A tyrosine on a strand of GTP cyclohydrolase 1 is the landmark of this site, touched by two helices of an 83-residue starting minibinder. Every verdict on binding here comes from a predicted interface score, and the structures too are computed, not measured.

Target: MQESFENSVKNMLTIIGEDPNREGLIKTPERVYKAFKFLTSGYEQDPKEVLGDALFTSSNNEMVLMRNIEFYSLCEHHLLPIIGRVHVAYIPNGKVVGLSKIPRMVNIYARRLQIQEQMTEQIAKALEDVIAPKGVGVVVEARHMCVEMRGVEKINSTTTTSALRGCFIKNADTRREFFSLINSPRETHF

Starting binder: GDFDFDFGDGDDDPEAQKAFKNMLRIFRRFAEQNDDDDDDDDDQKEALAAAMRMSFMGFAAVYGPKNFKKYLDHFLKFLDSLS

The two are predicted to dock like this:
């Protein structure tokens, strides 16, 4: 499988007029294979396993928010990157999750061939299913390299998608708090 | 006069140049956000590098071999500067 993939990359290099055997390119097929394999590694992971050993009993009733989670994905239409940030919040209902596991769960879905809207929904559903919270809010802001590279006149554009569940849908104050916190100025330091 | 710097000579694909510069600008912005942490998140640095490689392969597919050759050295130097 790796050898076949690498031969395809060599063929691509030849088609574009390069010599795959020159010193600067001799390792390129292997490097592209590893990059592609890494960016599609989420298919083999299960959010229950990633989150499951980090659930804690908690009486916390207030929103837990983690914002600016960077992600790198591949668009299923062109196999070109989708690059952006995810903002995740939930309101606990007896359980909380270790904060370090939230970015790992996001990457389960990011490291797949994706559609941004589907990725947004998948993340929200995974949090809902594993944590069983009162509600979930997920927002994804991303740039699509297929847009940035194909000569679109307005190449500096960002696409935003959201998925809301439970009290984030039903309670306007919760929804307002979530979007307010996401849109707060992003300071690098206090 | 002395206005012969219209960028026509030697610059035969301004769309490719714009796309390449925009690609690097996007990735530089993301790389700068990852540099402040004493605890390396090797997965995120690997993901950034992987996305850069896939993007440049896409650049080559869209803009062809002349542009691939023109920007390859810049791309490789940029990638090395992040590792």
């Amino acid at each position: 499988m790796q050898e076949s993939f690498e031969n395809s990359v060599k063929n691509m290099l030849t088609i574009i007029g390069e010599d795959p055997n020159r010193e600067g390119l001799i390792k390129t097929p292997e490097r592209v294979y590893k990059a592609f394999k890494f960016l599609t590694s989420g298919y083999e992971q299960d959010p229950k396993e990633v989150l499951g050993d980090a659930l804690f009993t908690s009486s916390n009733n207030e929103m837990v928010l983690m914002r600016n989670i960077e992600f790198y994905s591949l668009c299923e239409h062109h196999l070109l990157p989708i690059i952006g940030r995810v903002h995740v919040a939930y309101i606990p209902n007896g359980k909380v999750v270790g904060l370090s596991k939230i970015p790992r769960m996001v990457n389960i879905y990011a490291r797949r061939l994706q559609i941004q809207e589907q990725m947004t929904e998948q993340i929200a559903k995974a949090l809902e299913d594993v944590i069983a919270p009162k509600g979930v809010g997920v927002v994804v802001e991303a740039r699509h390299m297929c847009v940035e590279m194909r000569g679109v006149e307005k190449i500096n554009s960002t696409t935003t998608t959201s998925a809301l569940r439970g009290c984030f849908i039903k309670n306007a104050d919760t929804r307002r708090e979530f979007f307010s916190l996401i849109n707060s100025p992003r300071e690098t330091h206090f | 006069g002395d206005f012969d710097f219209d960028f026509g000579d030697g610059d035969d694909d301004p769309e490719a140049q714009k796309a390449f510069k925009n690609m690097l600008r996007i990735f530089r912005r993301f790389a700068e956000q990852n540099d402040d942490d004493d605890d390396d998140d090797d997965d995120q640095k690997e993901a950034l590098a992987a996305a850069m490689r896939m993007s440049f392969m896409g650049f080559a597919a869209v803009y062809g071999p002349k542009n691939f050759k023109k920007y390859l050295d810049h791309f490789l130097k940029f990638l090395d500067s992040l590792s």

Each candidate makes its swaps, always in the binder, on the best design so far. They carry forward only if the candidate ranks higher.

## Candidate 1

Binder Phe30 lies against target Glu70, Tyr72, Ile83 and Gly84, and binder Phe68 against target Leu13, Ile16 and Glu18. What do Phe30Leu and Phe68Leu do?

The candidate ranks far lower, with no reliable pose. Leucine may cover too little surface, though this pair cannot show which ring matters.

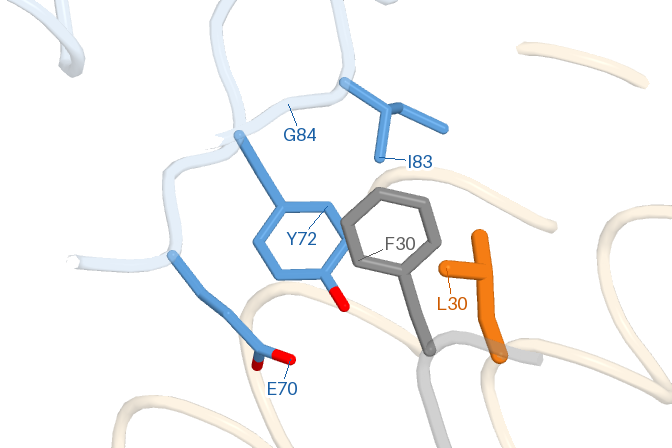
Phe30Leu, with the old side chain gray, the new one orange, and target Glu70, Tyr72, Ile83 and Gly84 blue. Dashes in these pictures mark polar contacts in a single prediction; a bond that most other predictions lack is treated as absent in the text.

## Candidate 2

In the binder's second helix, Glu46 touches target Phe38, while Met54 reaches target Phe36, Leu74 and Pro81. How do Glu46Lys and Met54Glu fare?

They are predicted to be very harmful, and no convincing complex forms. Burying glutamate among hydrophobic residues is the likelier cause, but the charge reversal may contribute.

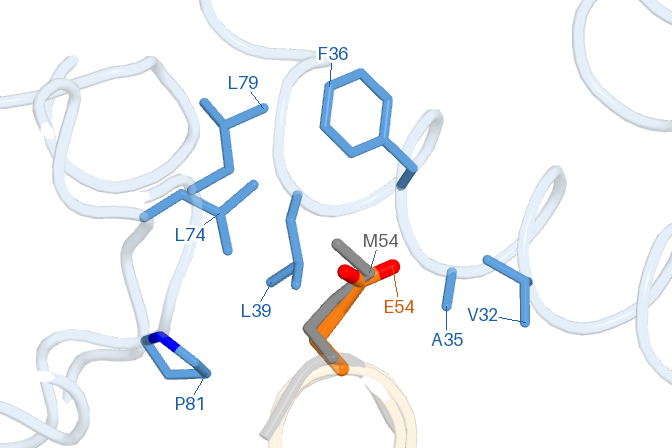
Met54Glu among target Phe36, Leu74 and Pro81.

## Candidate 3

Binder Asp43 touches target Phe38 and forms a salt bridge with Arg111; binder Ala50 faces target Ala35 and Leu39. What follows from Asp43Thr and Ala50Gln?

Predicted binding is much weaker, and the binder's placement becomes uncertain. Threonine cannot keep the salt bridge, and glutamine may crowd the target helix.

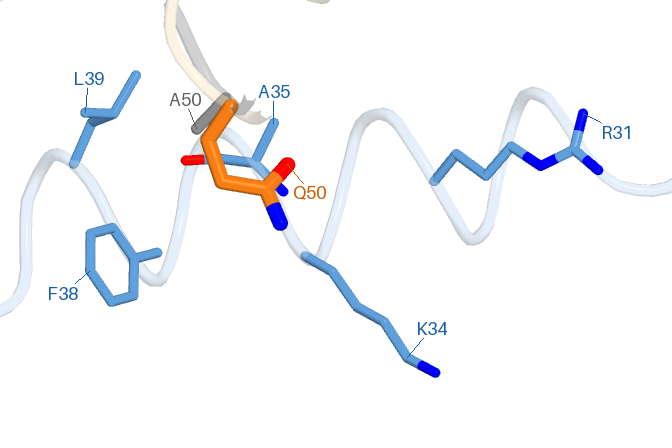
Ala50Gln beside target Ala35, Phe38 and Leu39.

## Candidate 4

Binder Arg29 sits near the like-charged target Arg143, Glu46 on target Phe38, and Leu72 on target Leu25. Where do Arg29Pro, Glu46Asp and Leu72Phe leave the design?

The set is predicted to be neutral. The latter two positions keep their partners. Proline removes the charge repulsion, but binder Asn22 loses its hydrogen bond to target Glu148, perhaps offsetting that relief.

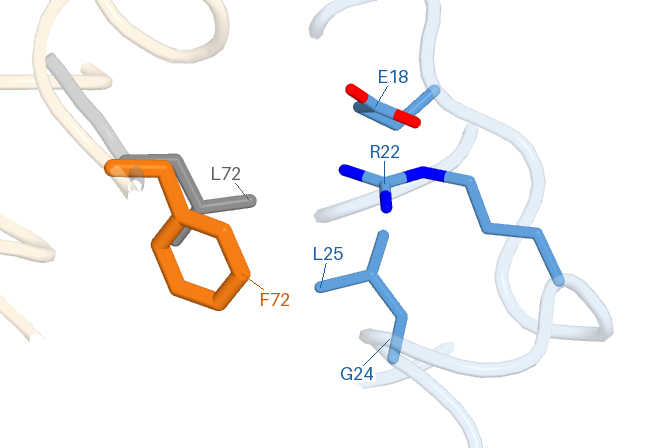
Leu72Phe near target Arg22 and Leu25.

## Candidate 5

Binder Ile26 meets target Ile83, Arg143 and Glu148; Ala50 meets target Ala35 and Leu39; Phe68 meets target Leu13, Ile16 and Glu18. What about Ile26Asn, Ala50Ile and Phe68Tyr?

This candidate is far inferior by the score and has no trustworthy pose. Lost hydrophobic contact at 26, crowding at 50 or the added hydroxyl at 68 could each be responsible.

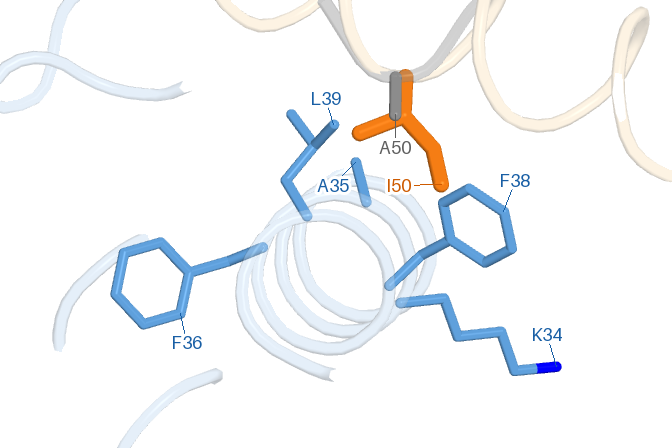
Ala50Ile, laid onto the earlier design's pose, with target Ala35 and Leu39.

## Candidate 6

Binder Phe30 and Ala47 both touch target Tyr72, and the alanine also touches target Phe38. How do Phe30Ile and Ala47Arg rank?

They rank far lower, leaving the binder without a dependable position. Isoleucine may be a poor substitute for a flat ring, and arginine probably fits badly between two aromatics near target Arg111.

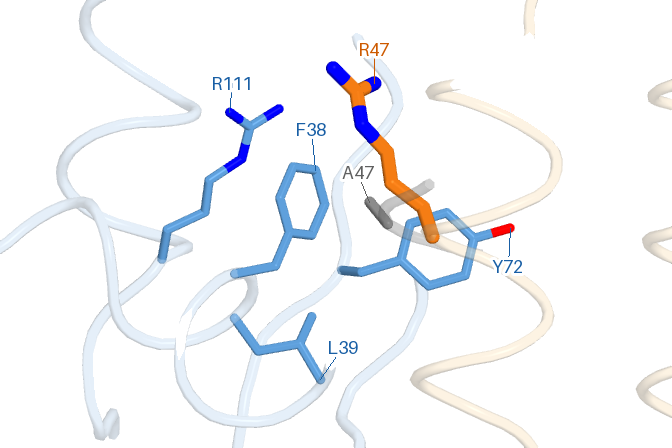
Ala47Arg with target Phe38, Tyr72 and Arg111.

## Candidate 7

Binder Ala19 rests on target Met149, and binder Leu48 on target Tyr72. What comes of Ala19Gly and Leu48Phe?

The pair is predicted to be harmless, without being a gain. Glycine only grazes target Met149 and Gly151, while phenylalanine keeps the tyrosine contact, suggesting some latitude in size at both positions.

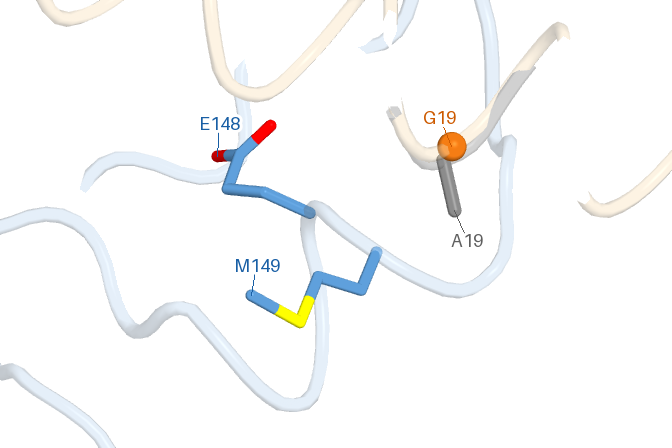
Ala19Gly beside target Glu148 and Met149.

## Candidate 8

In the binder's loops, Asp4 has no lasting target contact, and Asn34 hydrogen-bonds to target Glu70. What is the effect of Asp4Glu and Asn34Arg?

The ranking hardly moves. Binder Glu4 stays unengaged, and Arg34 forms a salt bridge with target Glu70, perhaps trading one polar contact for another of similar worth.

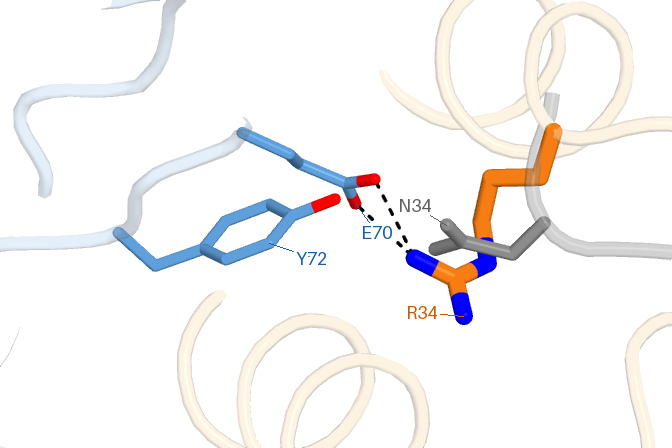
Asn34Arg near target Glu70 and Tyr72.

## Candidate 9

Binder Gln33 hydrogen-bonds to target Arg85, and Phe68 covers target Leu13, Ile16 and Glu18. How do Gln33Glu and Phe68Leu fare?

Predicted binding is about the same. The new glutamate pairs with target Arg85, while leucine retains only target Glu18. Unless that salt bridge masks a loss, Phe30Leu was probably the main problem in candidate 1.

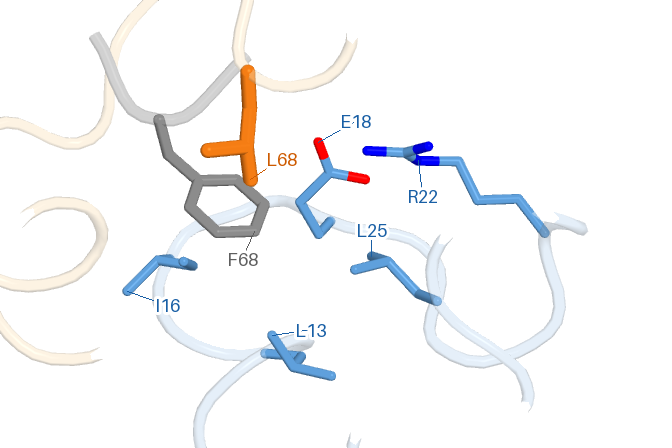
Phe68Leu with target Leu13, Ile16 and Glu18.

## Candidate 10

Binder Phe27 contacts target Ile83 and Met145, Phe30 spans target Tyr72 and Ile83, and Glu46 touches target Phe38. What happens with Phe27Trp, Phe30Pro and Glu46Tyr?

The trio is predicted to be strongly deleterious, and no credible pose emerges. Proline removes an aromatic ring and may distort the first helix, although either bulky companion could also interfere.

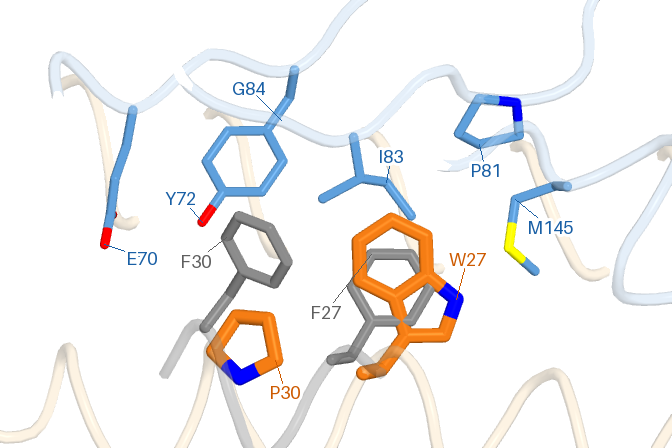
Phe27Trp and Phe30Pro against target Tyr72, Ile83 and Met145.

## Candidate 11

In the binder's third helix, Pro65 touches target Ile16, while Lys69 touches target Glu18 and hydrogen-bonds to the backbone of target Gly17. What do Pro65Ala and Lys69Arg bring?

The candidate ranks higher and becomes the best design so far. Alanine settles against target Gly17. Arginine keeps the hydrogen bond and adds a salt bridge to target Glu18, which plausibly outweighs its closeness to target Arg22, though neither swap is tested alone.

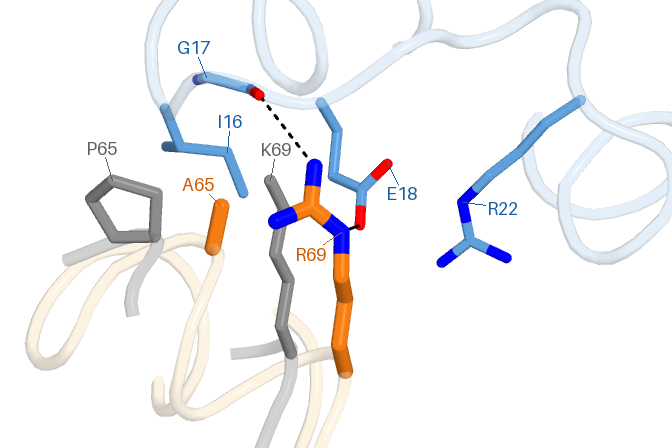
Lys69Arg and Pro65Ala with target Ile16, Gly17, Glu18 and Arg22.

## Candidate 12

Binder Glu15 brushes target Arg150 and Gly151, and Ala50 still faces target Ala35 and Leu39. Where do Glu15Leu and Ala50Lys land?

Far lower in the ranking, with no reliable complex. Since position 15 is peripheral, suspicion falls on lysine, a long, charged side chain in an apparently tight space.

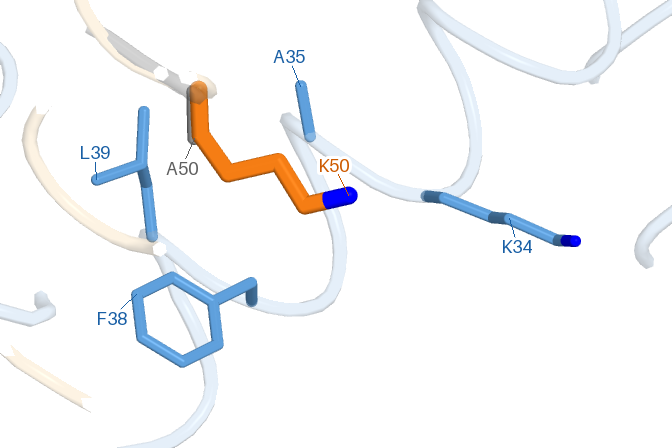
Ala50Lys beside target Lys34, Ala35 and Leu39.

## Candidate 13

Binder Asn34 now lacks a steady partner, Arg53 lies against target Arg31 and Ala35, and Ser55 touches target Pro81. What results from Asn34Arg, Arg53Gln and Ser55Gly?

Together they are predicted to be beneficial, and all three carry forward. Glutamine contacts target Arg31, Val32 and Ala35 without the charge repulsion, a likely source of the gain. Glycine largely releases target Pro81, which binder Phe27 now reaches, so it may help too. Binder Arg34 finds no stable contact here.

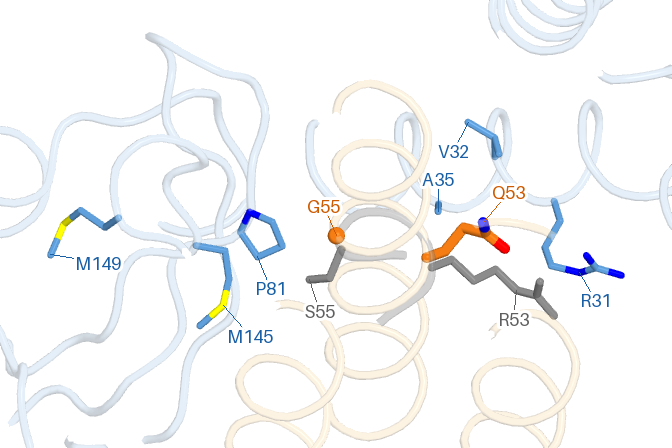
Arg53Gln and Ser55Gly with target Arg31, Val32, Ala35 and Pro81.

## Candidate 14

Binder Asp37 is a loop residue without a regular target contact, whereas Met54 nestles against target Ala35, Phe36 and Leu74. How do Asp37Ala and Met54Ile compare?

Predicted binding is weaker. Isoleucine keeps the same partners, but the binder's first helix loses contacts with target Pro81, Ile83 and Met145. A branched side chain may seat the binder less well than flexible methionine, though the contacts do not establish this.

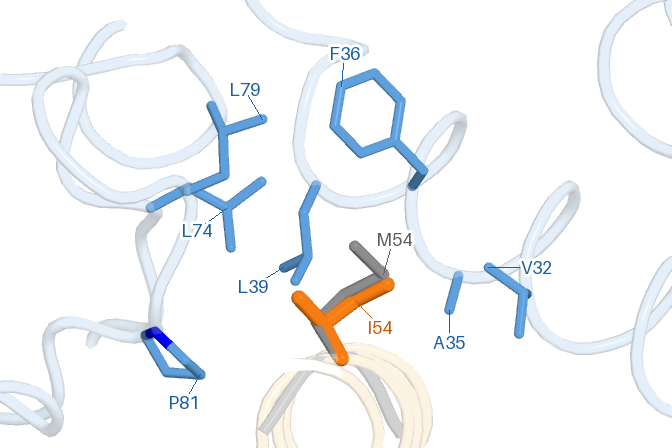
Met54Ile among target Ala35, Phe36 and Leu74.

## Candidate 15

Binder Ala65 shares a backbone hydrogen bond with target Ile16, and Arg69 pairs with target Glu18 near target Arg22. What do Ala65Pro and Arg69Glu do?

They are predicted to be very harmful. Proline still touches target Ile16 but has no amide hydrogen to donate, and the backbone bond disappears. Glutamate lies against target Arg22, and the salt bridge to target Glu18 is gone. Both losses may count.

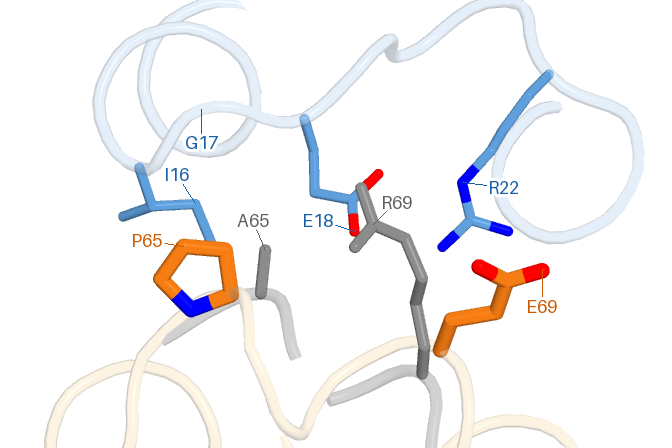
Arg69Glu and Ala65Pro with target Ile16, Glu18 and Arg22.

## Candidate 16

Binder Val62 touches target Arg150, and Leu72 only skims target Arg22 and Leu25. What follows from Val62Met and Leu72Glu?

This candidate is superior by the score, so both swaps are kept. Methionine meets target Met149, and glutamate forms a salt bridge with target Arg22. The hydrophobic contact, the charge pair or both could explain the gain.

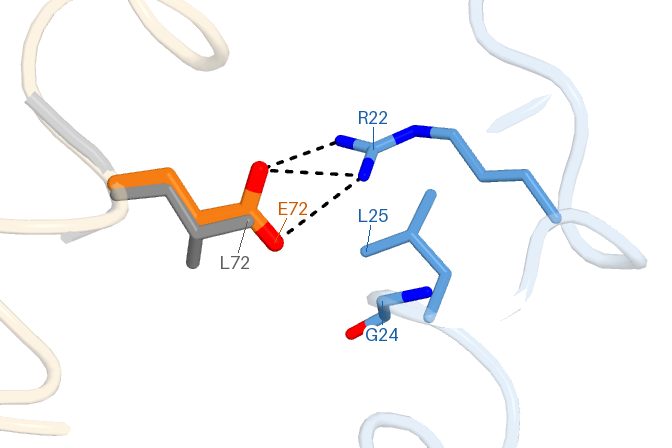
Leu72Glu near target Arg22, Gly24 and Leu25.

## Candidate 17

Binder Phe27 covers target Pro81, Ile83 and Met145; Ala50 faces target Ala35 and Leu39; Gly55 grazes target Pro81 and Met149. How do Phe27Arg, Ala50Met and Gly55Leu fare?

Predicted binding is much weaker. Methionine adds target Phe38 and leucine reaches target Pro81, Met145 and Met149, but arginine holds no steady contact. Losing the aromatic ring may be decisive, or the larger residues may wedge the surfaces apart.

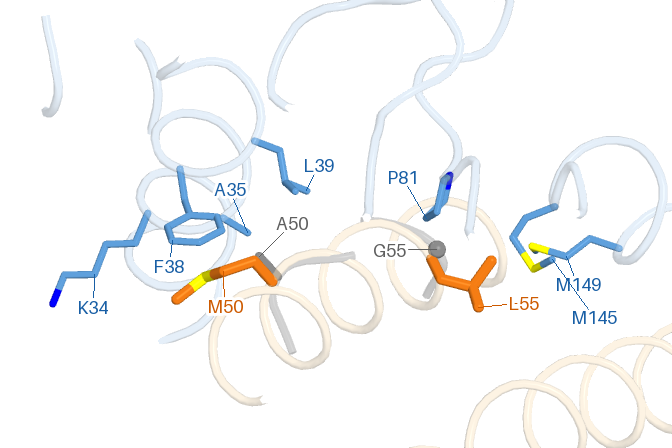
Ala50Met and Gly55Leu with target Ala35, Phe38, Pro81 and Met149.

## What the predictions favor

Candidate 16 is the overall best, ranking far above the start with a confidently predicted interface. It carries Asn34Arg, Arg53Gln, Ser55Gly, Val62Met, Pro65Ala, Lys69Arg and Leu72Glu.

Final binder: GDFDFDFGDGDDDPEAQKAFKNMLRIFRRFAEQRDDDDDDDDDQKEALAAAMQMGFMGFAAMYGAKNFRKYEDHFLKFLDSLS

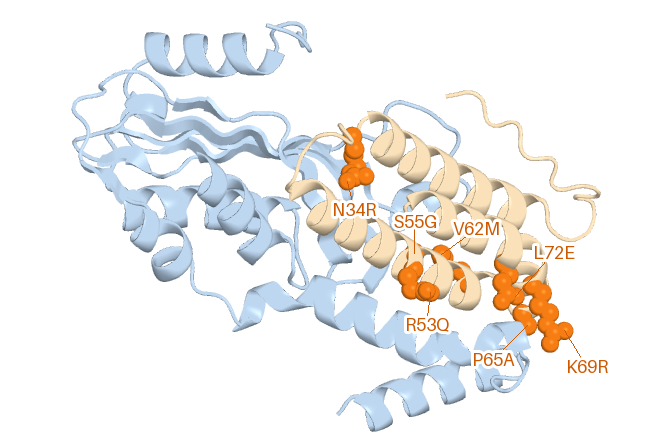
The final complex, with the target pale blue, the binder pale orange and side chains that differ from the start as orange spheres.

Because swaps always come in groups, preferences at single positions are inferences. The predictions favor a hydrophobic center: binder Phe27 and Phe30 over the target surface formed by Tyr72, Pro81, Ile83 and Met145, small alanines at binder positions 47 and 50, and flexible Met54 against target Phe36 and Leu74.

Around it, they favor complementary charges, with binder Asp43, Arg69 and Glu72 facing target Arg111, Glu18 and Arg22 respectively, and neutral Gln53 beside target Arg31. Binder Ala65 offers a backbone hydrogen bond to target Ile16, and binder Met62 suits target Met149. Binder positions 19, 48 and 68 appear more forgiving.

The changes to avoid are replacing the phenylalanines at 27 and 30, enlarging 47 or 50, putting charge or branching at 54, and combining proline at 65 with an acid at 69.